One glutamate stands out on this surface: it sits in a loop, negatively charged, in the middle of the site an antibody Fv is asked to cover. The target is a thioredoxin family protein from Actinomycetes, possibly one domain of it. No binding was measured here; every structure and every outcome below is a computed prediction.

Target sequence: MRVELLYFDGCPSWREAESRLIVALGRACGTSTVERVCVTDEAHAATLEFPGSPTFRVDGADLFPAADAVAGLSCRLYRTPEGLSGAPTVAQLVEALAGR

Starting design, heavy chain (HC) and light chain (LC): VH: EVKLVESGGGLVKPGGSLKLSCAASGFTFSSYWMSWVRQSPEKRLEWVAEVRTGRNRKYYPDTVTGRFTISRDNAKNILYLEMSSLRSEDTAMYYCTRSKTYASSGLGIDYWGQGTLVTVSA VL: DILLTQSPASLSASVGETVTITCRASENVKKLLAWYQQKQGKSPQLLVYNADSLEEGVPSRFSGSGSDTQFSLKINTLQPEDFGTYYCQHRYGYSLTFGGGTKLEIK

Structure prediction before any mutation:
Amino acid sequence: MRVELLYFDGCPSWREAESRLIVALGRACGTSTVERVCVTDEAHAATLEFPGSPTFRVDGADLFPAADAVAGLSCRLYRTPEGLSGAPTVAQLVEALAGR
Amino acid sequence: EVKLVESGGGLVKPGGSLKLSCAASGFTFSSYWMSWVRQSPEKRLEWVAEVRTGRNRKYYPDTVTGRFTISRDNAKNILYLEMSSLRSEDTAMYYCTRSKTYASSGLGIDYWGQGTLVTVSA
Amino acid sequence: DILLTQSPASLSASVGETVTITCRASENVKKLLAWYQQKQGKSPQLLVYNADSLEEGVPSRFSGSGSDTQFSLKINTLQPEDFGTYYCQHRYGYSLTFGGGTKLEIK
């Protein structure tokens, strides 16, 4: 299983998202490494079909797929129980990892 | 075992049309970007079409835009290339290709079929 | 489009020699560059992806290096099975482009 965190430096939520992802992987999957992929410009975002920072992929598939996602060098919002956030909760990550 | 098997090549006159097929097996077809890459008699490689996952996004270089159409049937695991208004410079071996799924890999092409030959000649 | 210029166009070398072939991009492609080997009568096969990552099953005598606009493929201790044509390829934005190839002949 390969876990990737795609991010854009201009959207600082990726640091908190990575911390939450590590905790969620510990709970759902035991130990796994997280590969960081820094997206640097719009052409790079297009190449990767990057829908915004942060994005979580497991074996190349988005952990939170959105049918109308548009590639771009932008900040991604997640709906959480506490409202829109730059990162999903640990519980959301655990559930998404288990449901895959 | 990943297999990509092209068919539908042949001899066609300029201005003609042809439809290529690629039967895919050994992997979850709907999860992969698929492309057609051709090799000229001079051994130059040229990407000519790509279909991505999800909303059927399709991309073409200017050399074939408006003349070639890529499509996929995820239920049958078949990739297609419809070619129209064919020209002599379209003469090539046409390969069906699969891209890696990982962003960290730069989405490189990890599998190629054996190819199907298209000859466009008066 | 981004152009890839390979050099040399052809190369002759003896078994046991070490060779380096190069690929130059007309624009910065980061590390989004791959190398392929095509043996006579066969389809291309992936050797290196992401500029310097070796594909599984490829002998360790192959190595890739470079970034941005300058890339190299090095083959240490050439073997008889290494002859063929080598292509570099980038994927950046919506573009996918191949270099013109380097034909490697072994004496």
């Amino acid at each position: 299983m390969r876990v990737e965190l795609l991010y854009f430096d201009g959207c600082p939520s990726w640091r908190e998202a990575e911390s939450r992802l590590i905790v969620a992987l510990g709970r759902a999957c035991g130990t796994s490494t997280v590969e960081r992929v820094c997206v640097t410009d719009e052409a790079h975002a297009a190449t990767l079909e990057f829908p915004g920072s942060p994005t979580f992929r497991v074996d190349g598939a988005d952990l939170f797929p959105a049918a109308d996602a548009v590639a771009g060098l932008s900040c991604r919002l997640y709906r959480t129980p506490e409202g829109l956030s730059g990162a999903p909760t640990v519980a959301q990550l655990v559930e998404a990892l288990a449901g895959r | 075992e990943v297999k990509l098997v092209e068919s539908g090549g042949g001899l066609v006159k300029p201005g003609g049309s042809l439809k290529l097929s690629c039967a895919a097996s050994g992997f979850t077809f709907s999860s992969y970007w698929m492309s057609w890459v051709r090799q000229s008699p001079e051994k130059r490689l040229e990407w000519v079409a790509e279909v991505r996952t999800g909303r059927n996004r399709k991309y073409y270089p200017d050399t074939v835009t408006g003349r070639f159409t890529i499509s996929r049937d995820n239920a049958k695991n078949i990739l297609y290339l419809e070619m129209s208004s064919l020209r002599s410079e379209d003469t090539a071996m046409y390969y069906c290709t699969r891209s890696k799924t990982y962003a960290s890999s730069g989405l490189g092409i990890d599998y190629w079929g054996q190819g199907t030959l298209v000859t466009v000649s008066a | 489009d981004i152009l890839l210029t390979q050099s040399p166009a052809s190369l002759s070398a003896s078994v046991g020699e070490t060779v380096t072939i190069t690929c130059r991009a007309s624009e910065n492609v980061k590390k989004l560059l791959a190398w392929y080997q095509q043996k006579q009568g066969k389809s291309p096969q992936l050797l290196v992806y992401n500029a310097d990552s070796l594909e599984e099953g490829v002998p360790s005598r192959f190595s890739g290096s470079g970034s941005d606009t300058q890339f190299s493929l090095k083959i240490n201790t050439l073997q008889p099975e290494d002859f063929g044509t080598y292509y570099c390829q980038h994927r950046y934005g919506y573009s996918l482009t191949f270099g013109g190839g380097t034909k490697l002949e072994i004496k």

Residues are numbered sequentially along each chain. The glutamate is target Glu49. In the starting model, HC Trp33 packs against it and HC Arg52 forms a salt bridge with it. HC loop 3 reaches target Arg2, Glu4 and a greasy patch of Leu6, Val37 and Leu48, while the light chain covers Ala43 to Thr47. Each round makes one or two changes to the reference, the best design so far.

## Round 1: HC Ser104 to Tyr

Q: HC Ser104, in heavy-chain loop 3, hydrogen-bonds to target Arg2, Glu4 and Glu35, and its backbone also bonds to Glu4. What happens when it becomes Tyr?

A: The change is predicted to bind worse, so the reference stays. Tyr104 keeps the backbone bond and the one to Arg2, and packs on Arg2 and Glu35, but its side chain no longer bonds to either glutamate. Small, polar serine probably suits this charged corner better than a bulky ring.

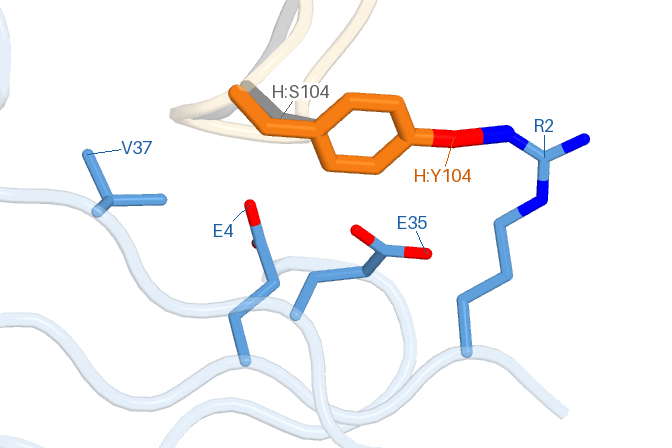
HC Ser104 to Tyr near target Arg2, Glu4, Glu35 and Val37, with the old side chain gray, the new one orange and target residues blue. The close-ups each come from a single predicted structure, whose polar contacts are dashed; the discussion ignores those that don't recur across predictions.

## Round 2: HC Gly54 to Ser with LC Tyr94 to Arg

Q: HC Gly54, in loop 2, has no steady target contact; LC Tyr94, in loop 3, packs on target Ala46. What do Ser and Arg do in their places?

A: Computed binding is essentially unchanged, and the reference stays. Ser54 only grazes Glu49, and Arg94 finds no lasting partner. The lost packing on Ala46 carries no visible cost, though with two changes together a small gain and a small loss could cancel.

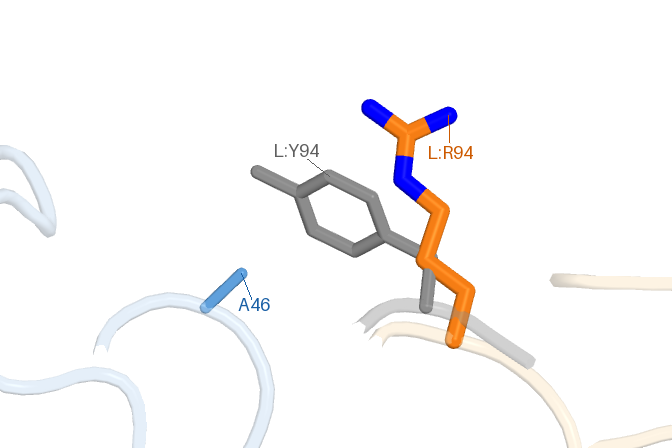
LC Tyr94 to Arg, beside target Ala46.

## Round 3: HC Trp33 to Tyr

Q: HC Trp33, in loop 1, packs on target Glu49. Does a smaller aromatic, Tyr, serve as well?

A: It outperforms the reference in silico and becomes the new one. Tyr33 still packs on Glu49 and adds a hydrogen bond to the backbone of target Thr47. The likely benefit is a ring that also carries a polar hydroxyl.

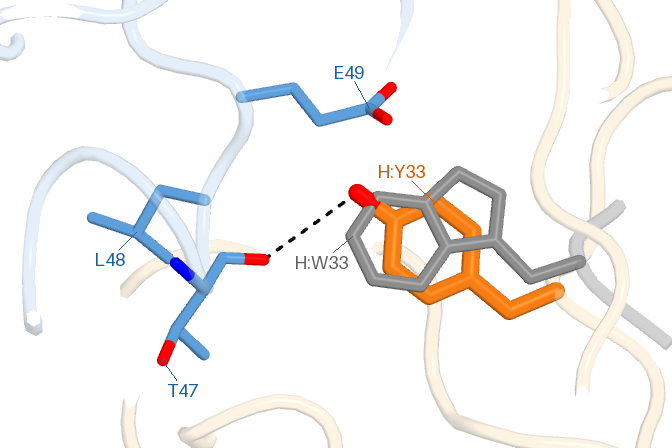
HC Trp33 to Tyr, near target Thr47, Leu48 and Glu49.

## Round 4: LC Leu32 to Arg with LC Tyr94 to His

Q: LC Leu32, in loop 1, merely brushes target His44, and LC Tyr94 packs on Ala46. What if they become Arg and His?

A: The pair is expected to enhance affinity, and both changes carry forward. Arg32 forms a salt bridge with target Asp41, hydrogen-bonds to Thr40 and packs on His44; His94 keeps the packing on Ala46. Opposite charges meeting at Asp41 may explain the gain, but this round cannot divide the credit.

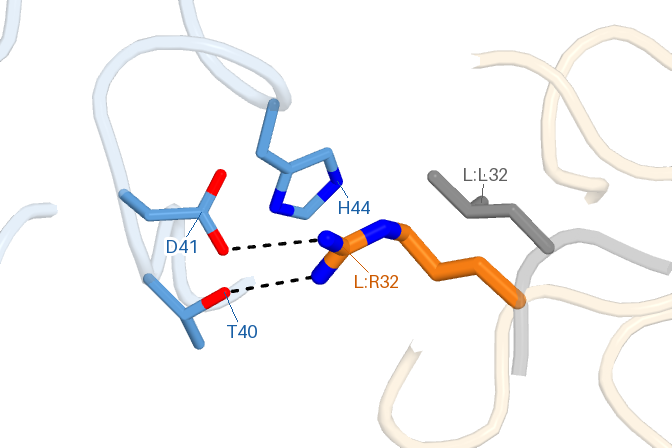
LC Leu32 to Arg, near target Thr40, Asp41 and His44.

## Round 5: HC Tyr33 to Trp with HC Tyr102 to Arg

Q: In the current reference HC Tyr33 hydrogen-bonds to Glu49, while HC Tyr102, in loop 3, packs on target Arg2, Glu4 and Asp59. How do Trp and Arg compare?

A: The double change is inferior by the score, and the reference holds. Trp33 packs on Glu49 without the hydrogen bond. Arg102 gains a salt bridge with target Glu35 but loses Asp59 and sits close to Arg2, where like charges probably repel. Which change costs more is unresolved.

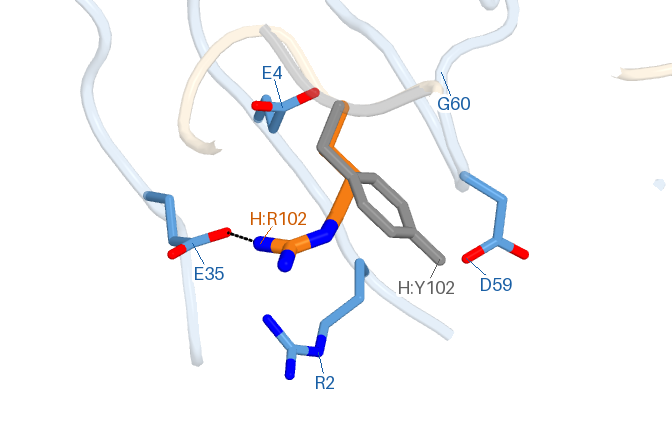
HC Tyr102 to Arg, near target Arg2, Glu4, Glu35, Asp59 and Gly60.

## Round 6: HC Tyr59 to Phe

Q: HC Tyr59, at the edge of loop 2, just grazes target Glu49. Does removing its hydroxyl matter?

A: Hardly: the prediction is level with the reference, which stays. Phe59 makes no steady contact, so the hydroxyl appears dispensable.

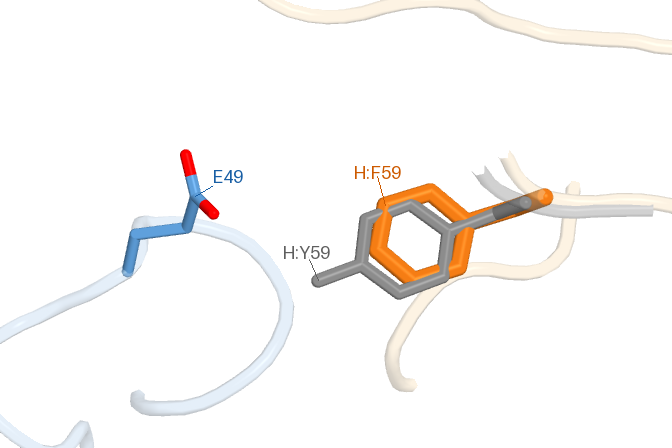
HC Tyr59 to Phe, beside target Glu49.

## Round 7: HC Arg57 to Phe

Q: HC Arg57, also in loop 2, forms a salt bridge with target Glu49. Can an aromatic ring replace it?

A: Computed binding goes down sharply, and the change is dropped. Phe57 barely meets Glu49. A neutral ring cannot pair with the glutamate's charge, which is the likely reason.

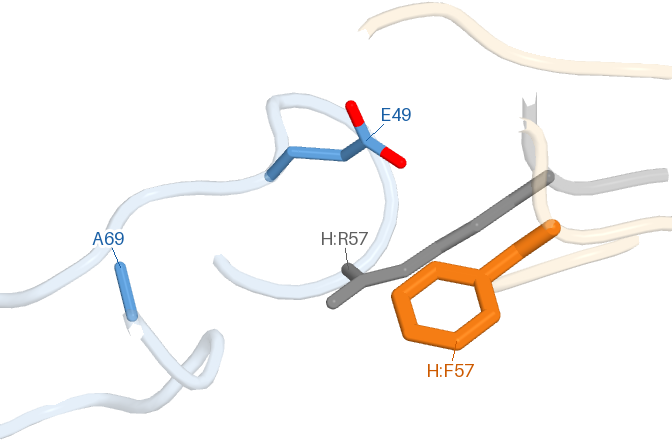
HC Arg57 to Phe, near target Glu49 and Ala69.

## Round 8: HC Leu107 to Tyr with LC Arg32 to Phe

Q: HC Leu107, in loop 3, packs on target Thr47 and Leu48; LC Arg32 holds Asp41 and Thr40 and packs on His44. What follows if both become aromatic?

A: The pair underperforms in silico, leaving the reference in place. Tyr107 keeps its packing and adds a hydrogen bond to the target's Arg57. Phe32 keeps only His44. LC Lys30 picks up a salt bridge with Asp41, yet the total still falls; losing Arg32's charge may contribute, though the two effects are not separated.

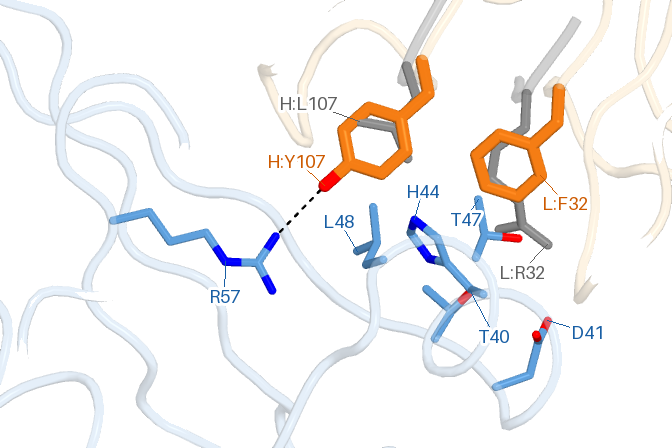
HC Leu107 to Tyr and LC Arg32 to Phe, near target Thr40, Asp41, His44, Thr47, Leu48 and Arg57.

## Round 9: HC Arg52 to Tyr

Q: HC Arg52, in loop 2, forms a salt bridge with Glu49, packs on it and hydrogen-bonds to the backbone of Thr47. Could Tyr stand in?

A: It is predicted to bind far worse, and the reference is kept. The model does not settle on a dependable placement for this variant, so its new contacts cannot be read. What is certain is that tyrosine lacks the positive charge that pairs with Glu49, a plausible cause.

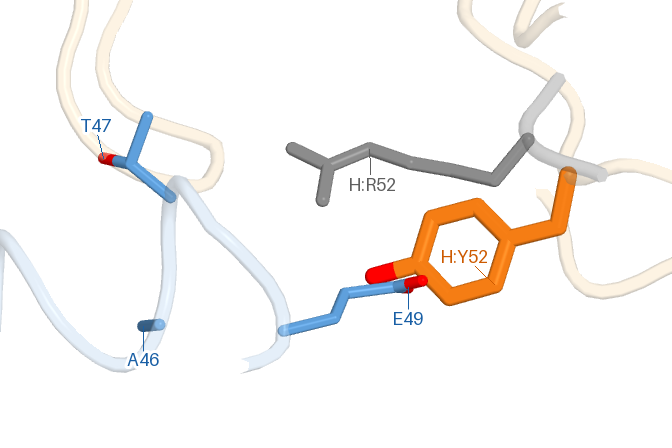
HC Arg52 to Tyr, laid onto the earlier design's pose, near target Ala46, Thr47 and Glu49.

## Round 10: HC Tyr102 to Phe

Q: HC Tyr102 packs on target Arg2, Glu4 and Asp59. Is its hydroxyl needed?

A: Apparently not, since the score barely distinguishes the two; the reference remains. Phe102 packs on the same three residues, suggesting that the ring matters more than the hydroxyl.

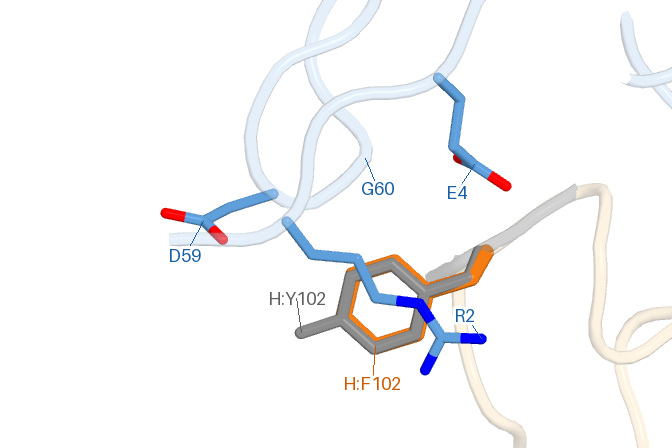
HC Tyr102 to Phe, near target Arg2, Glu4, Asp59 and Gly60.

## Round 11: HC Thr101 to Lys

Q: HC Thr101, in loop 3, lightly touches target Asp59 and Gly60. What does a long, positively charged side chain do there?

A: Lys101 is superior by the score and joins the reference. It packs on Asp59 and hydrogen-bonds to that residue's backbone. Elsewhere, HC Tyr33 bonds to the backbone of Thr47, and HC Arg52 to that of Ala46. Lysine's greater reach and its charge near an acidic residue probably help.

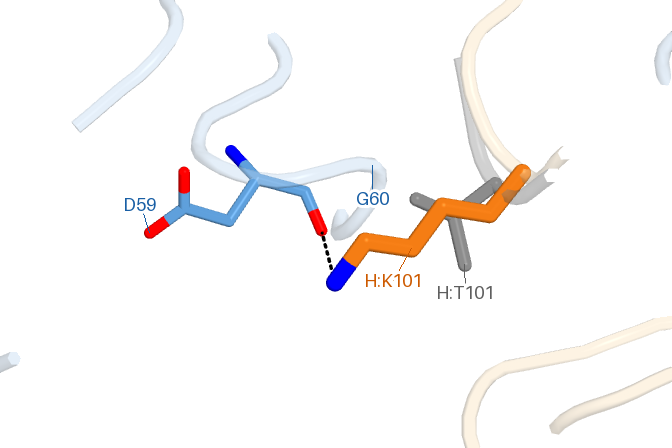
HC Thr101 to Lys, near target Asp59 and Gly60.

## Round 12: HC Leu107 to Thr

Q: HC Leu107 packs on Thr47 and Leu48 of the target. Is the smaller Thr enough?

A: This change is expected to reduce affinity, so Leu107 stays. Thr107 packs on Thr47 but loses Leu48. HC Ser105 gains a hydrogen bond to target Arg2, without rescuing the score. Less greasy surface against Leu48 is the likely weakness.

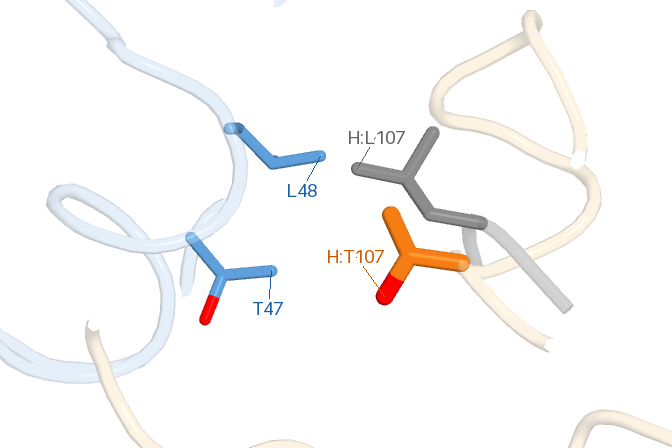
HC Leu107 to Thr, near target Thr47 and Leu48.

## Round 13: HC Arg55 to Gly with LC Arg32 to Phe

Q: HC Arg55, in loop 2, hydrogen-bonds to the backbone of target Ala67 and Ala69; LC Arg32 holds Thr40 and Asp41 and packs on His44. What if both arginines go?

A: Predicted binding drops heavily, and neither change is kept. Gly55 has no side chain to reach the target, and Phe32 retains only His44. Both losses are plausible causes, but their shares are unknown.

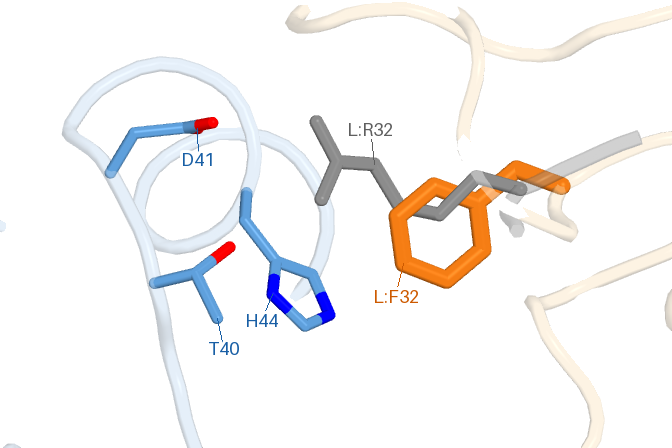
LC Arg32 to Phe, near target Thr40, Asp41 and His44.

## Round 14: HC Ala103 to Asn

Q: HC Ala103, in loop 3, packs on target Leu6, Val37 and Leu48, and its backbone hydrogen-bonds to Glu4. Would a polar side chain add something?

A: It adds bonds, yet scores far below the reference, which stands. Asn103 hydrogen-bonds to Glu4 and Glu35 but gives up all three greasy partners and the backbone bond. A polar group probably suits that patch poorly.

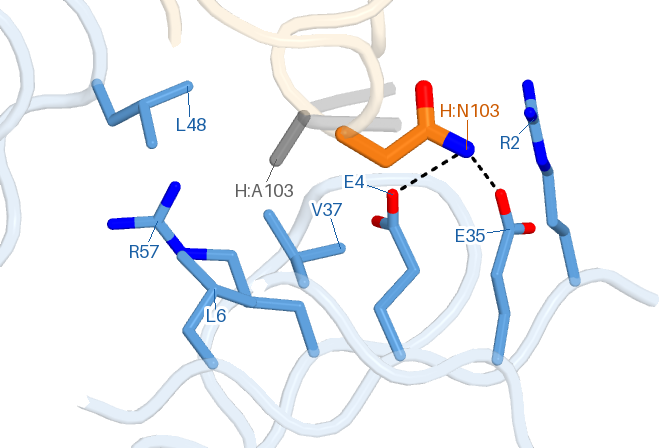
HC Ala103 to Asn, near target Arg2, Glu4, Leu6, Glu35, Val37, Leu48 and Arg57.

## Round 15: HC Tyr59 to Asp

Q: HC Tyr59 now has no steady target contact. Is the position therefore free to take a negative charge?

A: No; in the model the penalty is large, and Tyr59 remains. Asp59 on the heavy chain touches nothing steadily either, so direct contacts do not explain the result. An added negative charge in the neighborhood of Glu49 may be unfavorable.

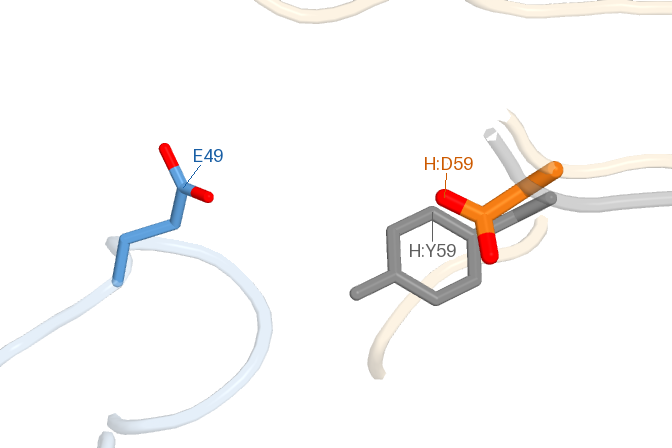
HC Tyr59 to Asp, beside target Glu49.

## Round 16: HC Leu107 to Glu

Q: HC Leu107 again packs on target Thr47 and Leu48. What does an acidic side chain do here?

A: Glu107 is predicted to bind worse than the reference, which is unchanged. It gains a hydrogen bond to target His44 and packs on Thr47, but Leu48 is lost. A charged group is likely a poor substitute for leucine beside that greasy residue.

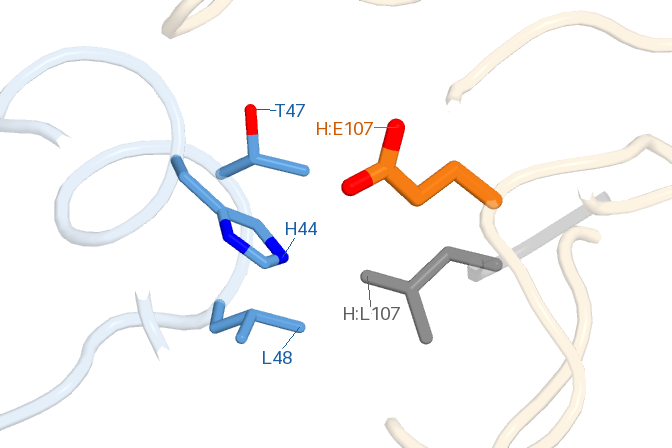
HC Leu107 to Glu, near target His44, Thr47 and Leu48.

## Round 17: HC Ala103 to Ser with LC Tyr92 to Glu

Q: HC Ala103 packs on Leu6, Val37 and Leu48, with its backbone bonded to Glu4; LC Tyr92, in loop 3, packs on target Ala43. How do Ser and Glu fare?

A: Together they fall far short of the reference in silico. Ser103 keeps the backbone bond and gains one to the target's Arg57, but loses Val37. Glu92 only skims Ala43 and Thr47, perhaps because it lacks tyrosine's ring. The blame cannot be divided.

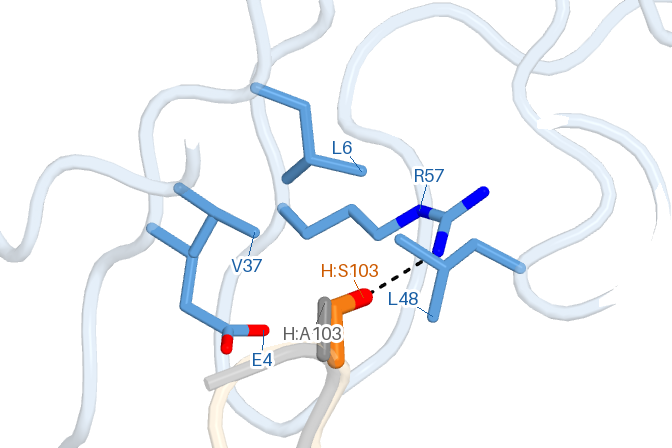
HC Ala103 to Ser, near target Glu4, Leu6, Val37, Leu48 and Arg57.

## Round 18: HC Arg52 to Gly

Q: HC Arg52 now hydrogen-bonds to the backbone of Ala46 and Thr47, packs on Thr47 and Glu49, and forms a salt bridge with Glu49. What remains if the side chain is removed?

A: Very little, and computed binding goes down by a large margin. Gly52 makes no steady contact, and LC Gly93 loses its backbone bonds to Ala43 and Thr47. The missing charge and reach are the probable reason.

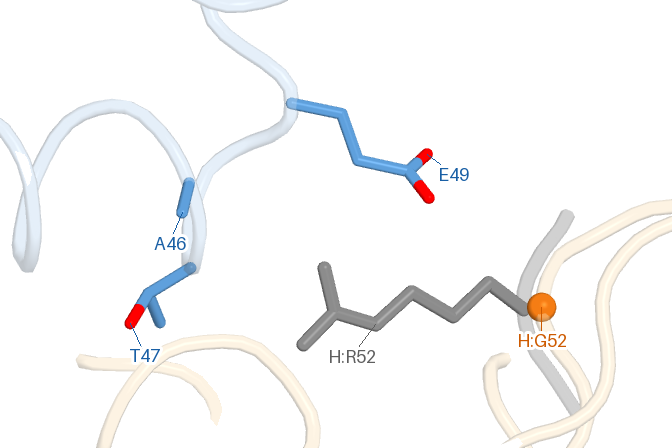
HC Arg52 to Gly, near target Ala46, Thr47 and Glu49.

## The final design

The last reference is the overall best, predicted to bind far better than the start. It carries HC Trp33 to Tyr, HC Thr101 to Lys, LC Leu32 to Arg and LC Tyr94 to His.

Final design: VH: EVKLVESGGGLVKPGGSLKLSCAASGFTFSSYYMSWVRQSPEKRLEWVAEVRTGRNRKYYPDTVTGRFTISRDNAKNILYLEMSSLRSEDTAMYYCTRSKKYASSGLGIDYWGQGTLVTVSA VL: DILLTQSPASLSASVGETVTITCRASENVKKRLAWYQQKQGKSPQLLVYNADSLEEGVPSRFSGSGSDTQFSLKINTLQPEDFGTYYCQHRYGHSLTFGGGTKLEIK

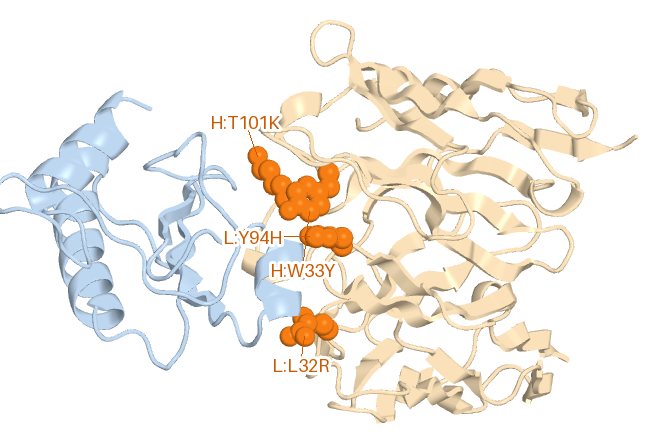
The whole final complex, target pale blue and binder pale orange, with the side chains that differ from the start as orange spheres.

## What this target wants from a binder

The predictions favor positive charge around Glu49. HC Arg52 tolerates neither Tyr nor Gly, and HC Arg57 does not tolerate Phe. Nearby, HC position 33 favors Tyr over Trp, while HC position 59 accepts Tyr or Phe but not Asp.

In heavy-chain loop 3, position 103 seems to want a small, nonpolar alanine against Leu6, Val37 and Leu48; Asn fails alone, Ser only in a pair. Position 107 favors leucine: Thr and Glu both score worse, as does Tyr in a pair. Position 102 wants an aromatic ring, with or without a hydroxyl; Arg there was tried only in a pair. Position 104 favors serine over tyrosine, and position 101 favors lysine beside Asp59.

On the light chain, Arg32 facing Asp41 looks useful, and HC Arg55 appears to anchor the Ala67 to Ala69 loop, but both were tested only alongside other changes. The same doubt covers LC Tyr92 and LC His94.

What the predictions advise against is losing the arginines near Glu49, adding negative charge there, or putting polar groups against the greasy patch. A new hydrogen bond does not reliably repay lost packing.